Client: My target is a YcaO domain-containing protein from Chromatiaceae: MTSELLLHFEESLDAETREDLIARLADQLGVSAETHQSEKPHLMFLPTDPERSPPHRVLAAVREQGYHVRIVDL

My starting antibody Fv is: VH: QVQLVQSGAEVKKPGASVKVSCKAFGYTSTYNLMHWVRQAPGQGLEWVGWIQPSNGATKYAQKFQGRVTMTRDTSISTAYMELSRLRSDDTAVYYCARRGPAGQSGGFDVWGQGTMVTVSS VL: DIQMTQSPSSVSASVGDRVTIACRASQDIDIILNWYQQRPGKAPQLLIYAASNLQSGVPSRFSGSGSGTDFTLTINSLQPEDFATYYCQQALTYPRTFGGGTKLEIK

Co-folded model of the target and the binder:
């Protein structure tokens, strides 16, 4: 079951960083990422799935790209 | 070490189409968006759109929607921008540009040399 | 769309002067603002990203400041090679939009 994970980044994200990260995560985690448009520079929604892309895998993948993130309760 | 080299200048008549290429040399990620920006003579910079090389996704500025098509061929590290139904006010230098590497950078740190497209009757 | 307004549209200054260029966004863009230099006949070059970060290779006489809606590019001790047009650009959302440019002429 696919749901959304809200992440807070220490970094200020531009629009292009969001597109880049979504594309990388979709490929890495084997899921089709749906874009949730956010204009908040430190927040990003990402898809998560208990089986294929659980929160800890999503976090690890984002951190591998060099970002400083934490999960925010929805 | 990344360099973008564009195709040569074009002269077109109104109503024609033009396709500009942009080849990347050096290491680059297919996740980096390739942007297109144009500049009419003596005028400022205008964003046309981008293509995501990894999946072919595109986004266009509204004024070009329906007339512009961006494609890529990842096997030769080349992006293309095609503009159809050309008008005289499409006369401009067309640049490809890449955003800098990951992190907070949102600026275009690598630019092609530009391709002059002249539309005249 | 986020509109970017630059002022002045042109400025004439002498070598050694301090020049300040303003850029205003029509809505809050946090610090997601870039500055470019374009010399005649050349592609633009990135000077400053994220409002205040100097791009590698850019002389330290260039600096940027601001957040929210009001941003400034400053050139300390103007040099002859600084004759160019300067553009700001917001990168928070699409479409990416540029200021109208500021042409800097050296007296």
């Amino acid at each position: 079951m696919t749901s959304e994970l809200l992440l807070h980044f220490e970094e200020s994200l531009d629009a292009e960083t969001r597109e880049d990260l979504i594309a990388r995560l979709a490929d890495q985690l084997g899921v089709s990422a749906e874009t949730h448009q956010s204009e908040k520079p430190h927040l990003m929604f990402l898809p998560t799935d208990p089986e294929r892309s659980p929160p800890h895998r999503v976090l690890a993948a984002v951190r591998e790209q060099g970002y400083h993130v934490r999960i925010v309760d929805l | 070490q990344v360099q973008l080299v564009q195709s040569g200048a074009e002269v077109k008549k109104p109503g024609a189409s033009v396709k500009v290429s942009c080849k990347a040399f050096g290491y680059t990620s297919t996740y980096n968006l390739m942007h297109w920006v144009r500049q009419a003579p003596g005028q400022g910079l205008e964003w046309v759109g981008w293509i995501q090389p990894s999946n072919g996704a595109t986004k266009y500025a509204q004024k070009f929607q329906g007339r512009v098509t961006m494609t890529r061929d990842t096997s030769i590290s080349t992006a293309y921008m095609e503009l159809s139904r050309l008008r005289s006010d499409d006369t401009a230098v067309y640049y490809c540009a890449r955003r800098g590497p990951a992190g907070q950078s949102g600026g275009f740190d690598v630019w092609g040399q530009g391709t002059m497209v002249t539309v005249s009757s | 769309d986020i509109q970017m307004t630059q002022s002045p549209s042109s400025v004439s200054a002498s070598v050694g002067d301090r020049v300040t260029i303003a850029c205003r966004a029509s809505q809050d863009i946090d610090i997601i603002l870039n500055w470019y230099q374009q010399r005649p006949g050349k592609a633009p070059q990135l000077l400053i990203y994220a409002a205040s970060n100097l791009q590698s290779g850019v002389p330290s006489r260039f600096s940027g400041s601001g957040s929210g809606t009001d941003f400034t590019l400053t050139i300390n001790s103007l040099q002859p090679e600084d004759f160019a047009t300067y553009y700001c650009q917001q990168a928070l959302t699409y479409p990416r939009t540029f200021g109208g440019g500021t042409k800097l002429e050296i007296k």

Where does it sit?

Consultant: Mainly against an acidic loop and helix carrying target Asp14, Glu16, Glu19 and Asp20, with each chain numbered sequentially. All structures and binding outcomes here are computed, not measured.

Client: What do heavy p.Gln104Gly and p.Gly106Ser do with light p.Leu92Ala?

Consultant: That candidate ranks lower than the start. Originally, heavy Gln104 has no steady contact, heavy Gly106 grazes target Asp14, and light Leu92 brushes target Pro41 and its surroundings. The variant has no reliable placement, and such faint contacts don't explain why.

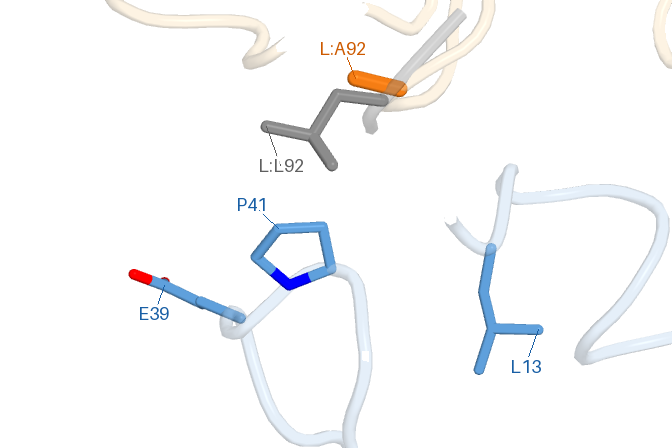
Light p.Leu92Ala near target Leu13, Glu39 and Pro41, with the old side chain gray, the new orange and target residues blue. Dashes in these pictures mark polar contacts in a single prediction; only those that persist from model to model count as bonds in the text.

Client: And heavy p.Ser29Asp and p.Arg99Ala with light p.Tyr94His?

Consultant: Predicted affinity is lower. In the start, heavy Ser29 and Arg99 hydrogen-bond to target Arg24 and Thr17 respectively, while light Tyr94 rests against target Ala15 and Glu19. The new arrangement is uncertain, so any of these could matter.

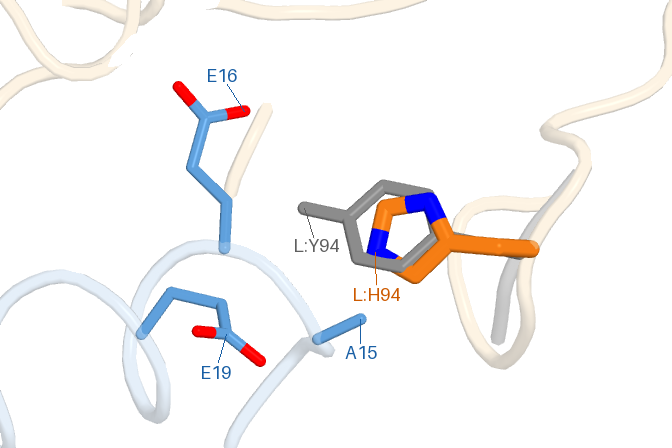
Light p.Tyr94His, overlaid on the earlier pose, beside target Ala15, Glu16 and Glu19.

Client: What about heavy p.Trp50Tyr and p.Gly103Tyr?

Consultant: They are predicted to destabilize the complex. Heavy Trp50 lies against target Glu19, and heavy Gly103 skims target Tyr67. A smaller ring or a crowded loop could be responsible, but no dependable structure shows which.

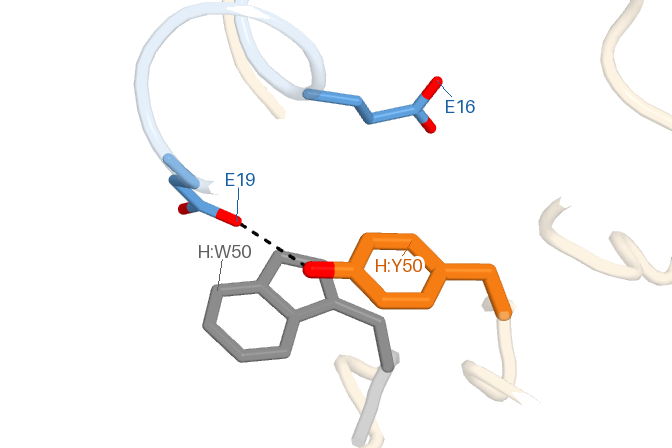
Heavy p.Trp50Tyr near target Glu16 and Glu19.

Client: Heavy p.Arg99Thr with heavy p.Gly103Ala?

Consultant: This also ranks lower, without settling into a clear position. Threonine probably cannot match arginine's reach to target Glu16 and Thr17, though losing the flexible glycine may contribute.

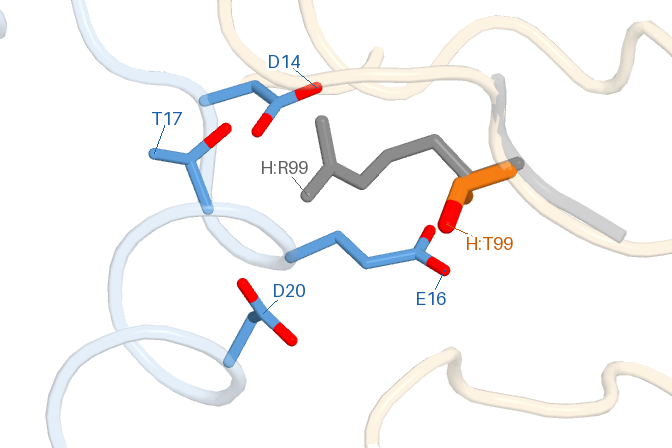
Heavy p.Arg99Thr, overlaid on the earlier pose, among target Asp14, Glu16, Thr17 and Asp20.

Client: How about heavy p.Gln104Gly with light p.Leu92Asn?

Consultant: The modelled interaction gets much stronger, making this the current lead. Where glutamine had no steady partner, the backbone of heavy Gly104 hydrogen-bonds to target Thr17 and the Asp14 backbone. Glycine plausibly lets CDR-H3 bend closer. Light Asn92 replaces glancing contacts with hydrogen bonds to target Arg18 and the Glu39 backbone.

Elsewhere, target Glu19 gains a salt bridge from heavy Lys59 and a hydrogen bond from light Tyr94, while heavy Tyr31 loses its bond to target Asp27. The same glycine appears in the first candidate, so the accompanying mutations evidently matter.

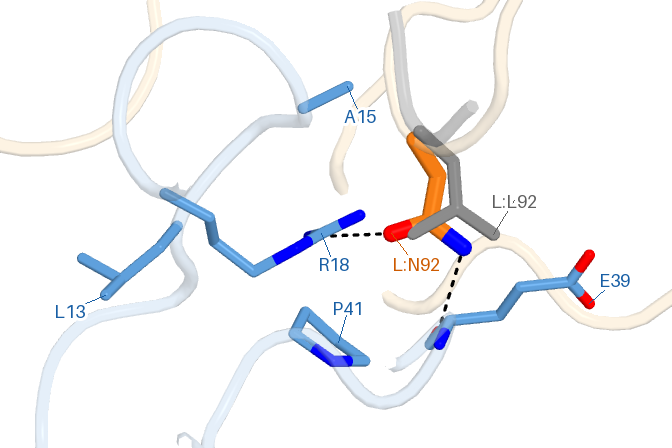
Light p.Leu92Asn near target Arg18, Glu39 and Pro41.

Client: From that lead, what of heavy p.Arg99Glu and light p.Ile31Leu?

Consultant: Predicted affinity is far lower, with no trustworthy placement. In the lead, heavy Arg99 forms a salt bridge with target Asp14, and light Ile31 touches target Ser12. Reversing the charge probably turns attraction into repulsion.

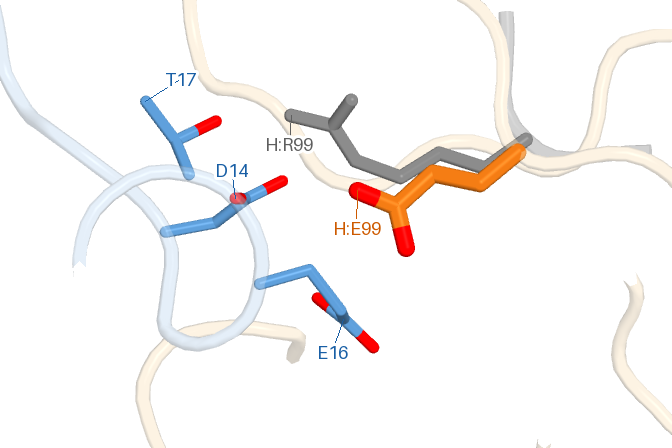
Heavy p.Arg99Glu, overlaid on the earlier pose, facing target Asp14, Glu16 and Thr17.

Client: Suppose light p.Ile31Leu comes with heavy p.His35Thr instead?

Consultant: That ranks far lower too, and its geometry is unresolved. Heavy His35 sits against target Glu16, which threonine may be too short to reach. The light mutation, shared with the previous candidate, is also a suspect.

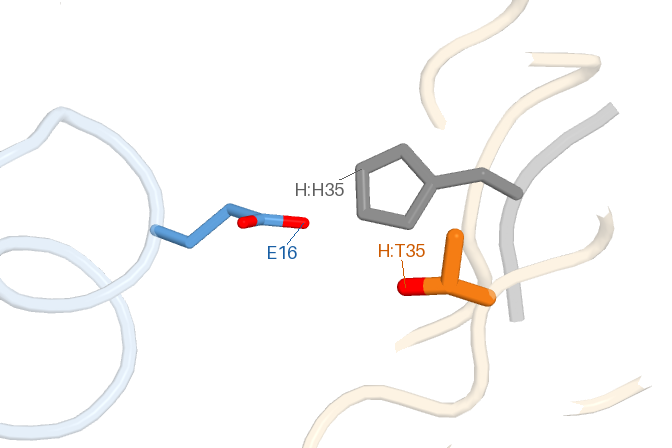
Heavy p.His35Thr beside target Glu16.

Client: And heavy p.His35Ser and p.Ser105Asn with light p.Tyr94Glu?

Consultant: The candidate is predicted to bind much worse. It alters heavy-chain contacts with target Glu16 and Asp14, and puts an acid where light Tyr94 hydrogen-bonds to target Glu19. Repulsion is plausible, although no convincing complex emerges to show it.

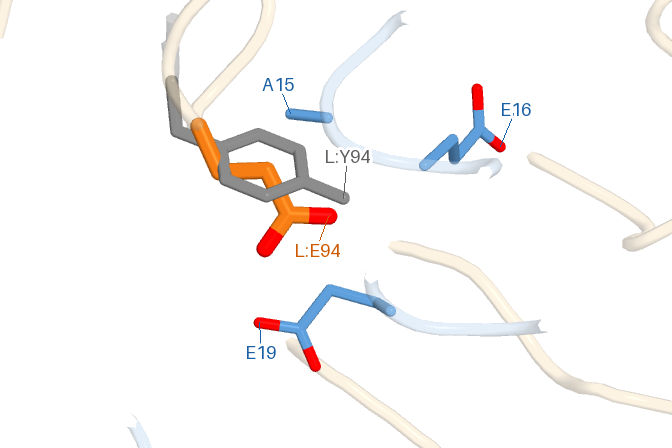
Light p.Tyr94Glu near target Ala15, Glu16 and Glu19.

Client: What happens with heavy p.Tyr31Phe, p.Met34Val and p.Gln52Arg?

Consultant: They are predicted to stabilize the complex, and all three enter the current lead. Heavy Gln52 only grazes target Asp20, whereas the longer, positive Arg52 forms a salt bridge with it. Heavy Phe31 keeps tyrosine's contact with target Arg24 and extends along the helix to Asp20 and Ala23. Heavy position 34 has no steady contact either way. The gain comes despite losses, including the heavy Lys59 salt bridge, and no mutation can take sole credit.

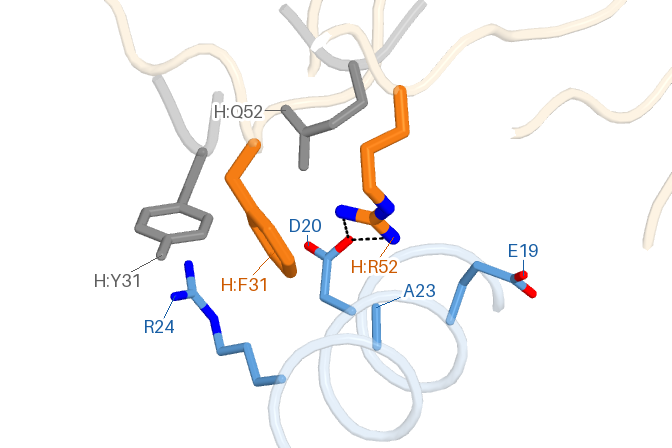
Heavy p.Tyr31Phe and p.Gln52Arg along target Glu19, Asp20, Ala23 and Arg24.

Client: Then heavy p.Arg52Tyr and p.Ser105Tyr?

Consultant: The modelled interaction gets far weaker, leaving the fit undetermined. Tyrosine cannot keep the salt bridge to target Asp20, and a bulky ring may not fit where heavy Ser105 meets target Asp14.

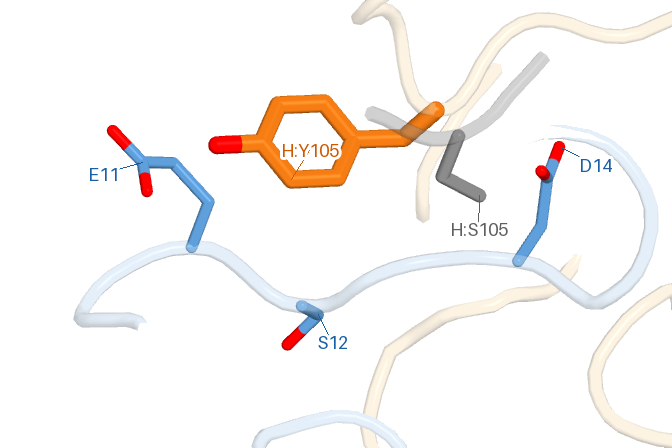
Heavy p.Ser105Tyr near target Glu11, Ser12 and Asp14.

Client: Heavy p.His35Tyr with light p.Asp30Lys and p.Ala91Val?

Consultant: That set ranks far lower. The lead has hydrogen bonds at each position: heavy His35 to target Glu16, light Asp30 to target Ser12, and light Ala91 to target Ala15 through their backbones. Larger side chains may disrupt these, but the variant cannot be placed reliably.

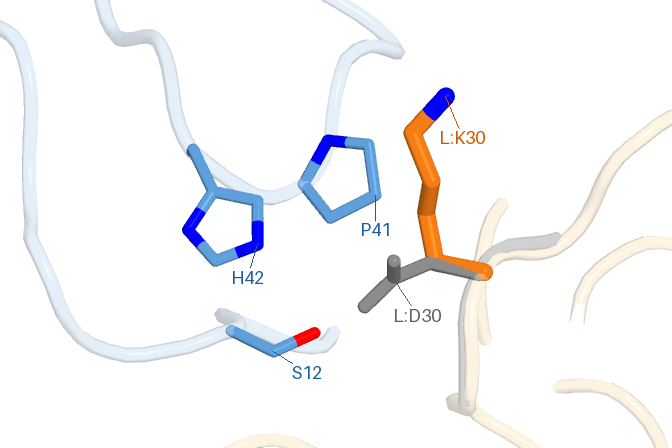
Light p.Asp30Lys, overlaid on the earlier pose, near target Ser12, Pro41 and His42.

Client: What if heavy p.His35Tyr accompanies light p.Asp30Tyr?

Consultant: Again, predicted affinity is much lower, with no clear binding mode. The rings may crowd target Glu16 and the spot by Ser12 and Pro41. Both positions change in both candidates, so their effects remain entangled.

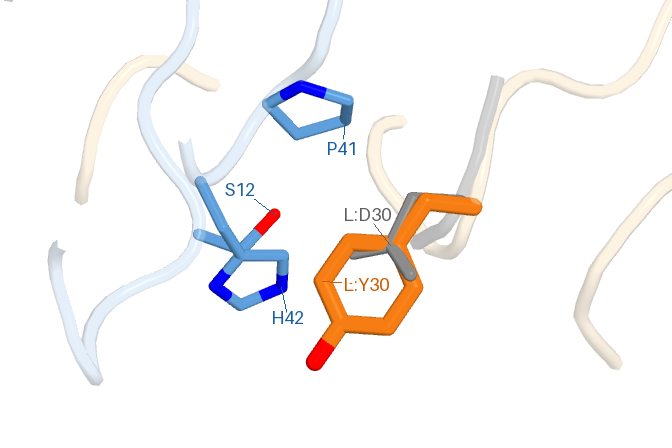
Light p.Asp30Tyr, overlaid on the earlier pose, beside target Ser12, Pro41 and His42.

Client: How do light p.Asn92Leu and p.Arg96Val fare?

Consultant: This candidate is predicted to bind better and becomes the current lead. Restoring light Leu92 trades hydrogen bonds to target Arg18 and Glu39 for nonpolar contact with Pro41. Light Val96 gives up arginine's salt bridge to target Glu16 and finds no steady partner. Meanwhile, heavy Arg52 gains a hydrogen bond to the target Glu19 backbone, and light Tyr94 settles against that residue. The interface may seat better overall, but the contacts don't fully explain the gain.

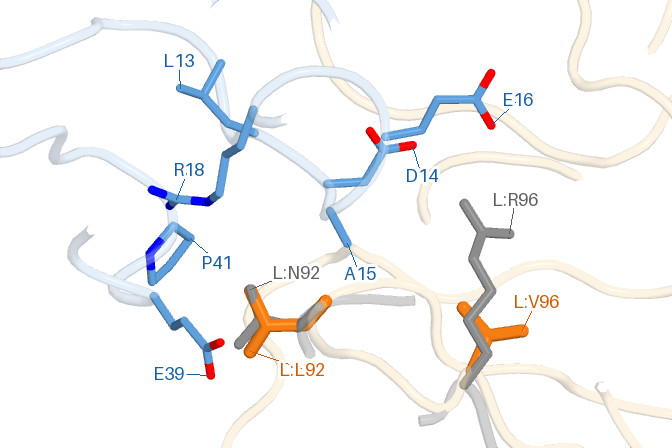
Light p.Asn92Leu and p.Arg96Val near target Glu16, Arg18, Glu39 and Pro41.

Client: And heavy p.Gly106Asp with light p.Asp30Ala?

Consultant: They are predicted to destabilize the complex greatly. The heavy Gly106 backbone hydrogen-bonds to target Asp14, so aspartate would probably bring like charges together. Alanine also lacks the group light Asp30 offers target Ser12. Without a credible structure, both explanations are inferences.

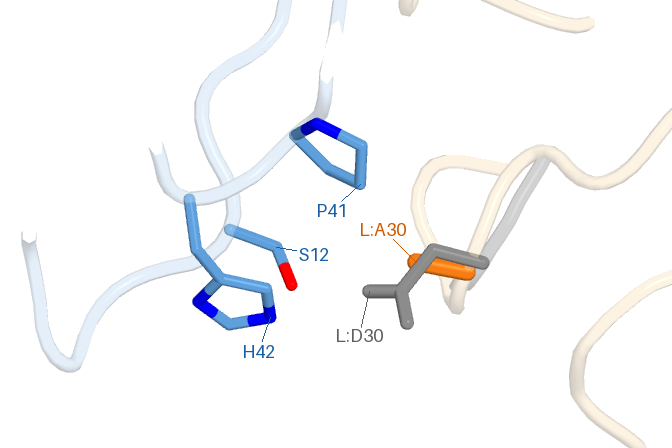
Light p.Asp30Ala, overlaid on the earlier pose, facing target Ser12, Pro41 and His42.

Client: What about light p.Ile32Asn and p.Ala91His?

Consultant: The modelled interaction gets weaker. Light Asn32 exchanges isoleucine's contact with target Asp14 for a hydrogen bond to Ser12. Light His91 keeps the backbone bond to target Ala15 and adds a bond to Asp14. However, heavy Gly104, Ser105 and Gly106 all lose contacts with that aspartate, suggesting that histidine competes with CDR-H3.

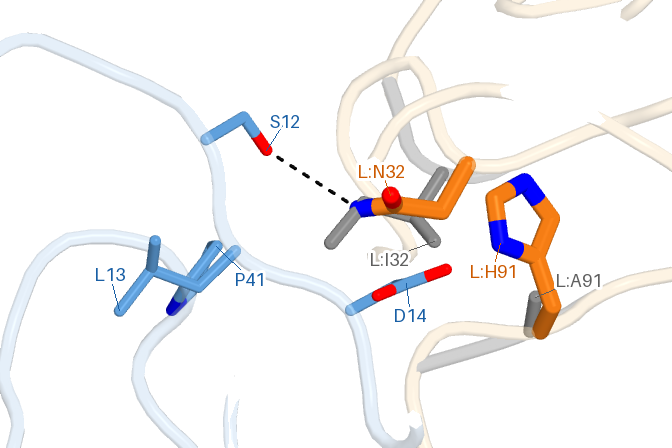
Light p.Ile32Asn and p.Ala91His near target Ser12, Leu13, Asp14 and Pro41.

Client: Heavy p.Ala102Ile with light p.Leu92Asp and p.Tyr94Phe?

Consultant: It ranks lower than the current lead. Heavy Ile102 loses alanine's faint touch on target Tyr67. Light Asp92 swaps contact with target Pro41 for a backbone hydrogen bond to Arg18, and light Thr93 leaves target Glu39, perhaps because the acids repel. Light Phe94 still meets target Ala15 but loses tyrosine's bond to the Glu16 backbone and its contact with Glu19.

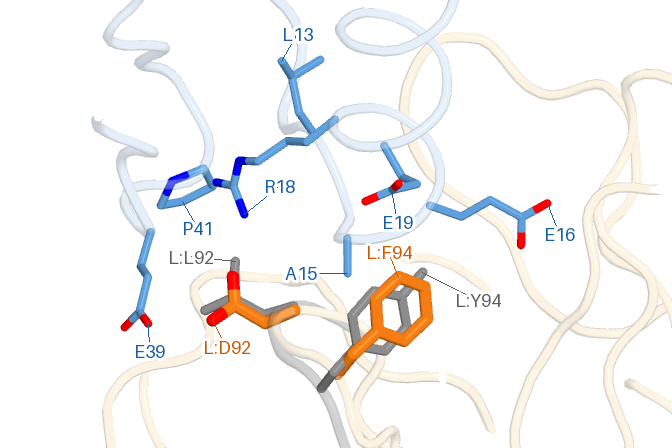
Light p.Leu92Asp and p.Tyr94Phe among target Glu16, Arg18, Glu19, Glu39 and Pro41.

Client: Which candidate comes out on top?

Consultant: The one with heavy p.Tyr31Phe, p.Met34Val, p.Gln52Arg and p.Gln104Gly plus light p.Arg96Val. It ranks far higher than the start, with a confidently predicted interface: VH: QVQLVQSGAEVKKPGASVKVSCKAFGYTSTFNLVHWVRQAPGQGLEWVGWIRPSNGATKYAQKFQGRVTMTRDTSISTAYMELSRLRSDDTAVYYCARRGPAGGSGGFDVWGQGTMVTVSS VL: DIQMTQSPSSVSASVGDRVTIACRASQDIDIILNWYQQRPGKAPQLLIYAASNLQSGVPSRFSGSGSGTDFTLTINSLQPEDFATYYCQQALTYPVTFGGGTKLEIK

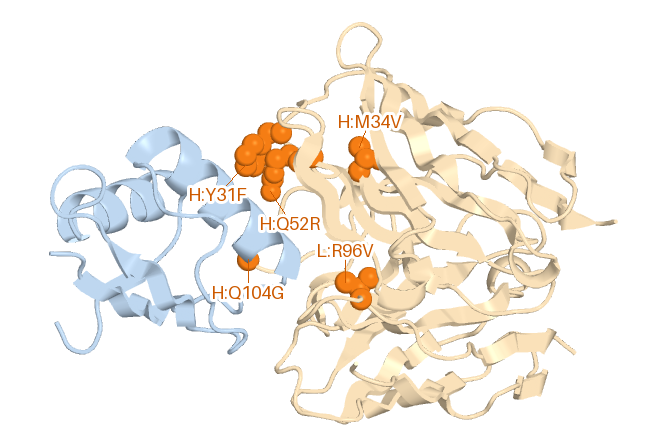
The whole final complex, target pale blue and binder pale orange, with side chains that differ from the start as orange spheres.

Client: So what does this target want?

Consultant: The predictions favor arginines at heavy 99 and 52, facing target Asp14 and Asp20, and small residues at heavy 104 to 106, whose backbone reaches target Asp14 and Thr17. Along the helix, they favor aromatic heavy Phe31 and Trp50, with heavy His35 bonding to target Glu16.

On the light chain, they favor Asp30 bonding to target Ser12, nonpolar Ile31 and Ile32, small Ala91, Leu92 against target Pro41, and Tyr94 with its hydroxyl. A salt bridge from light 96 appears dispensable.

They disfavor new acids facing the acidic patch, bulk around target Asp14, and extra hydrogen bonds gained at the expense of CDR-H3. Because the mutations come in groups, each individual preference remains an inference.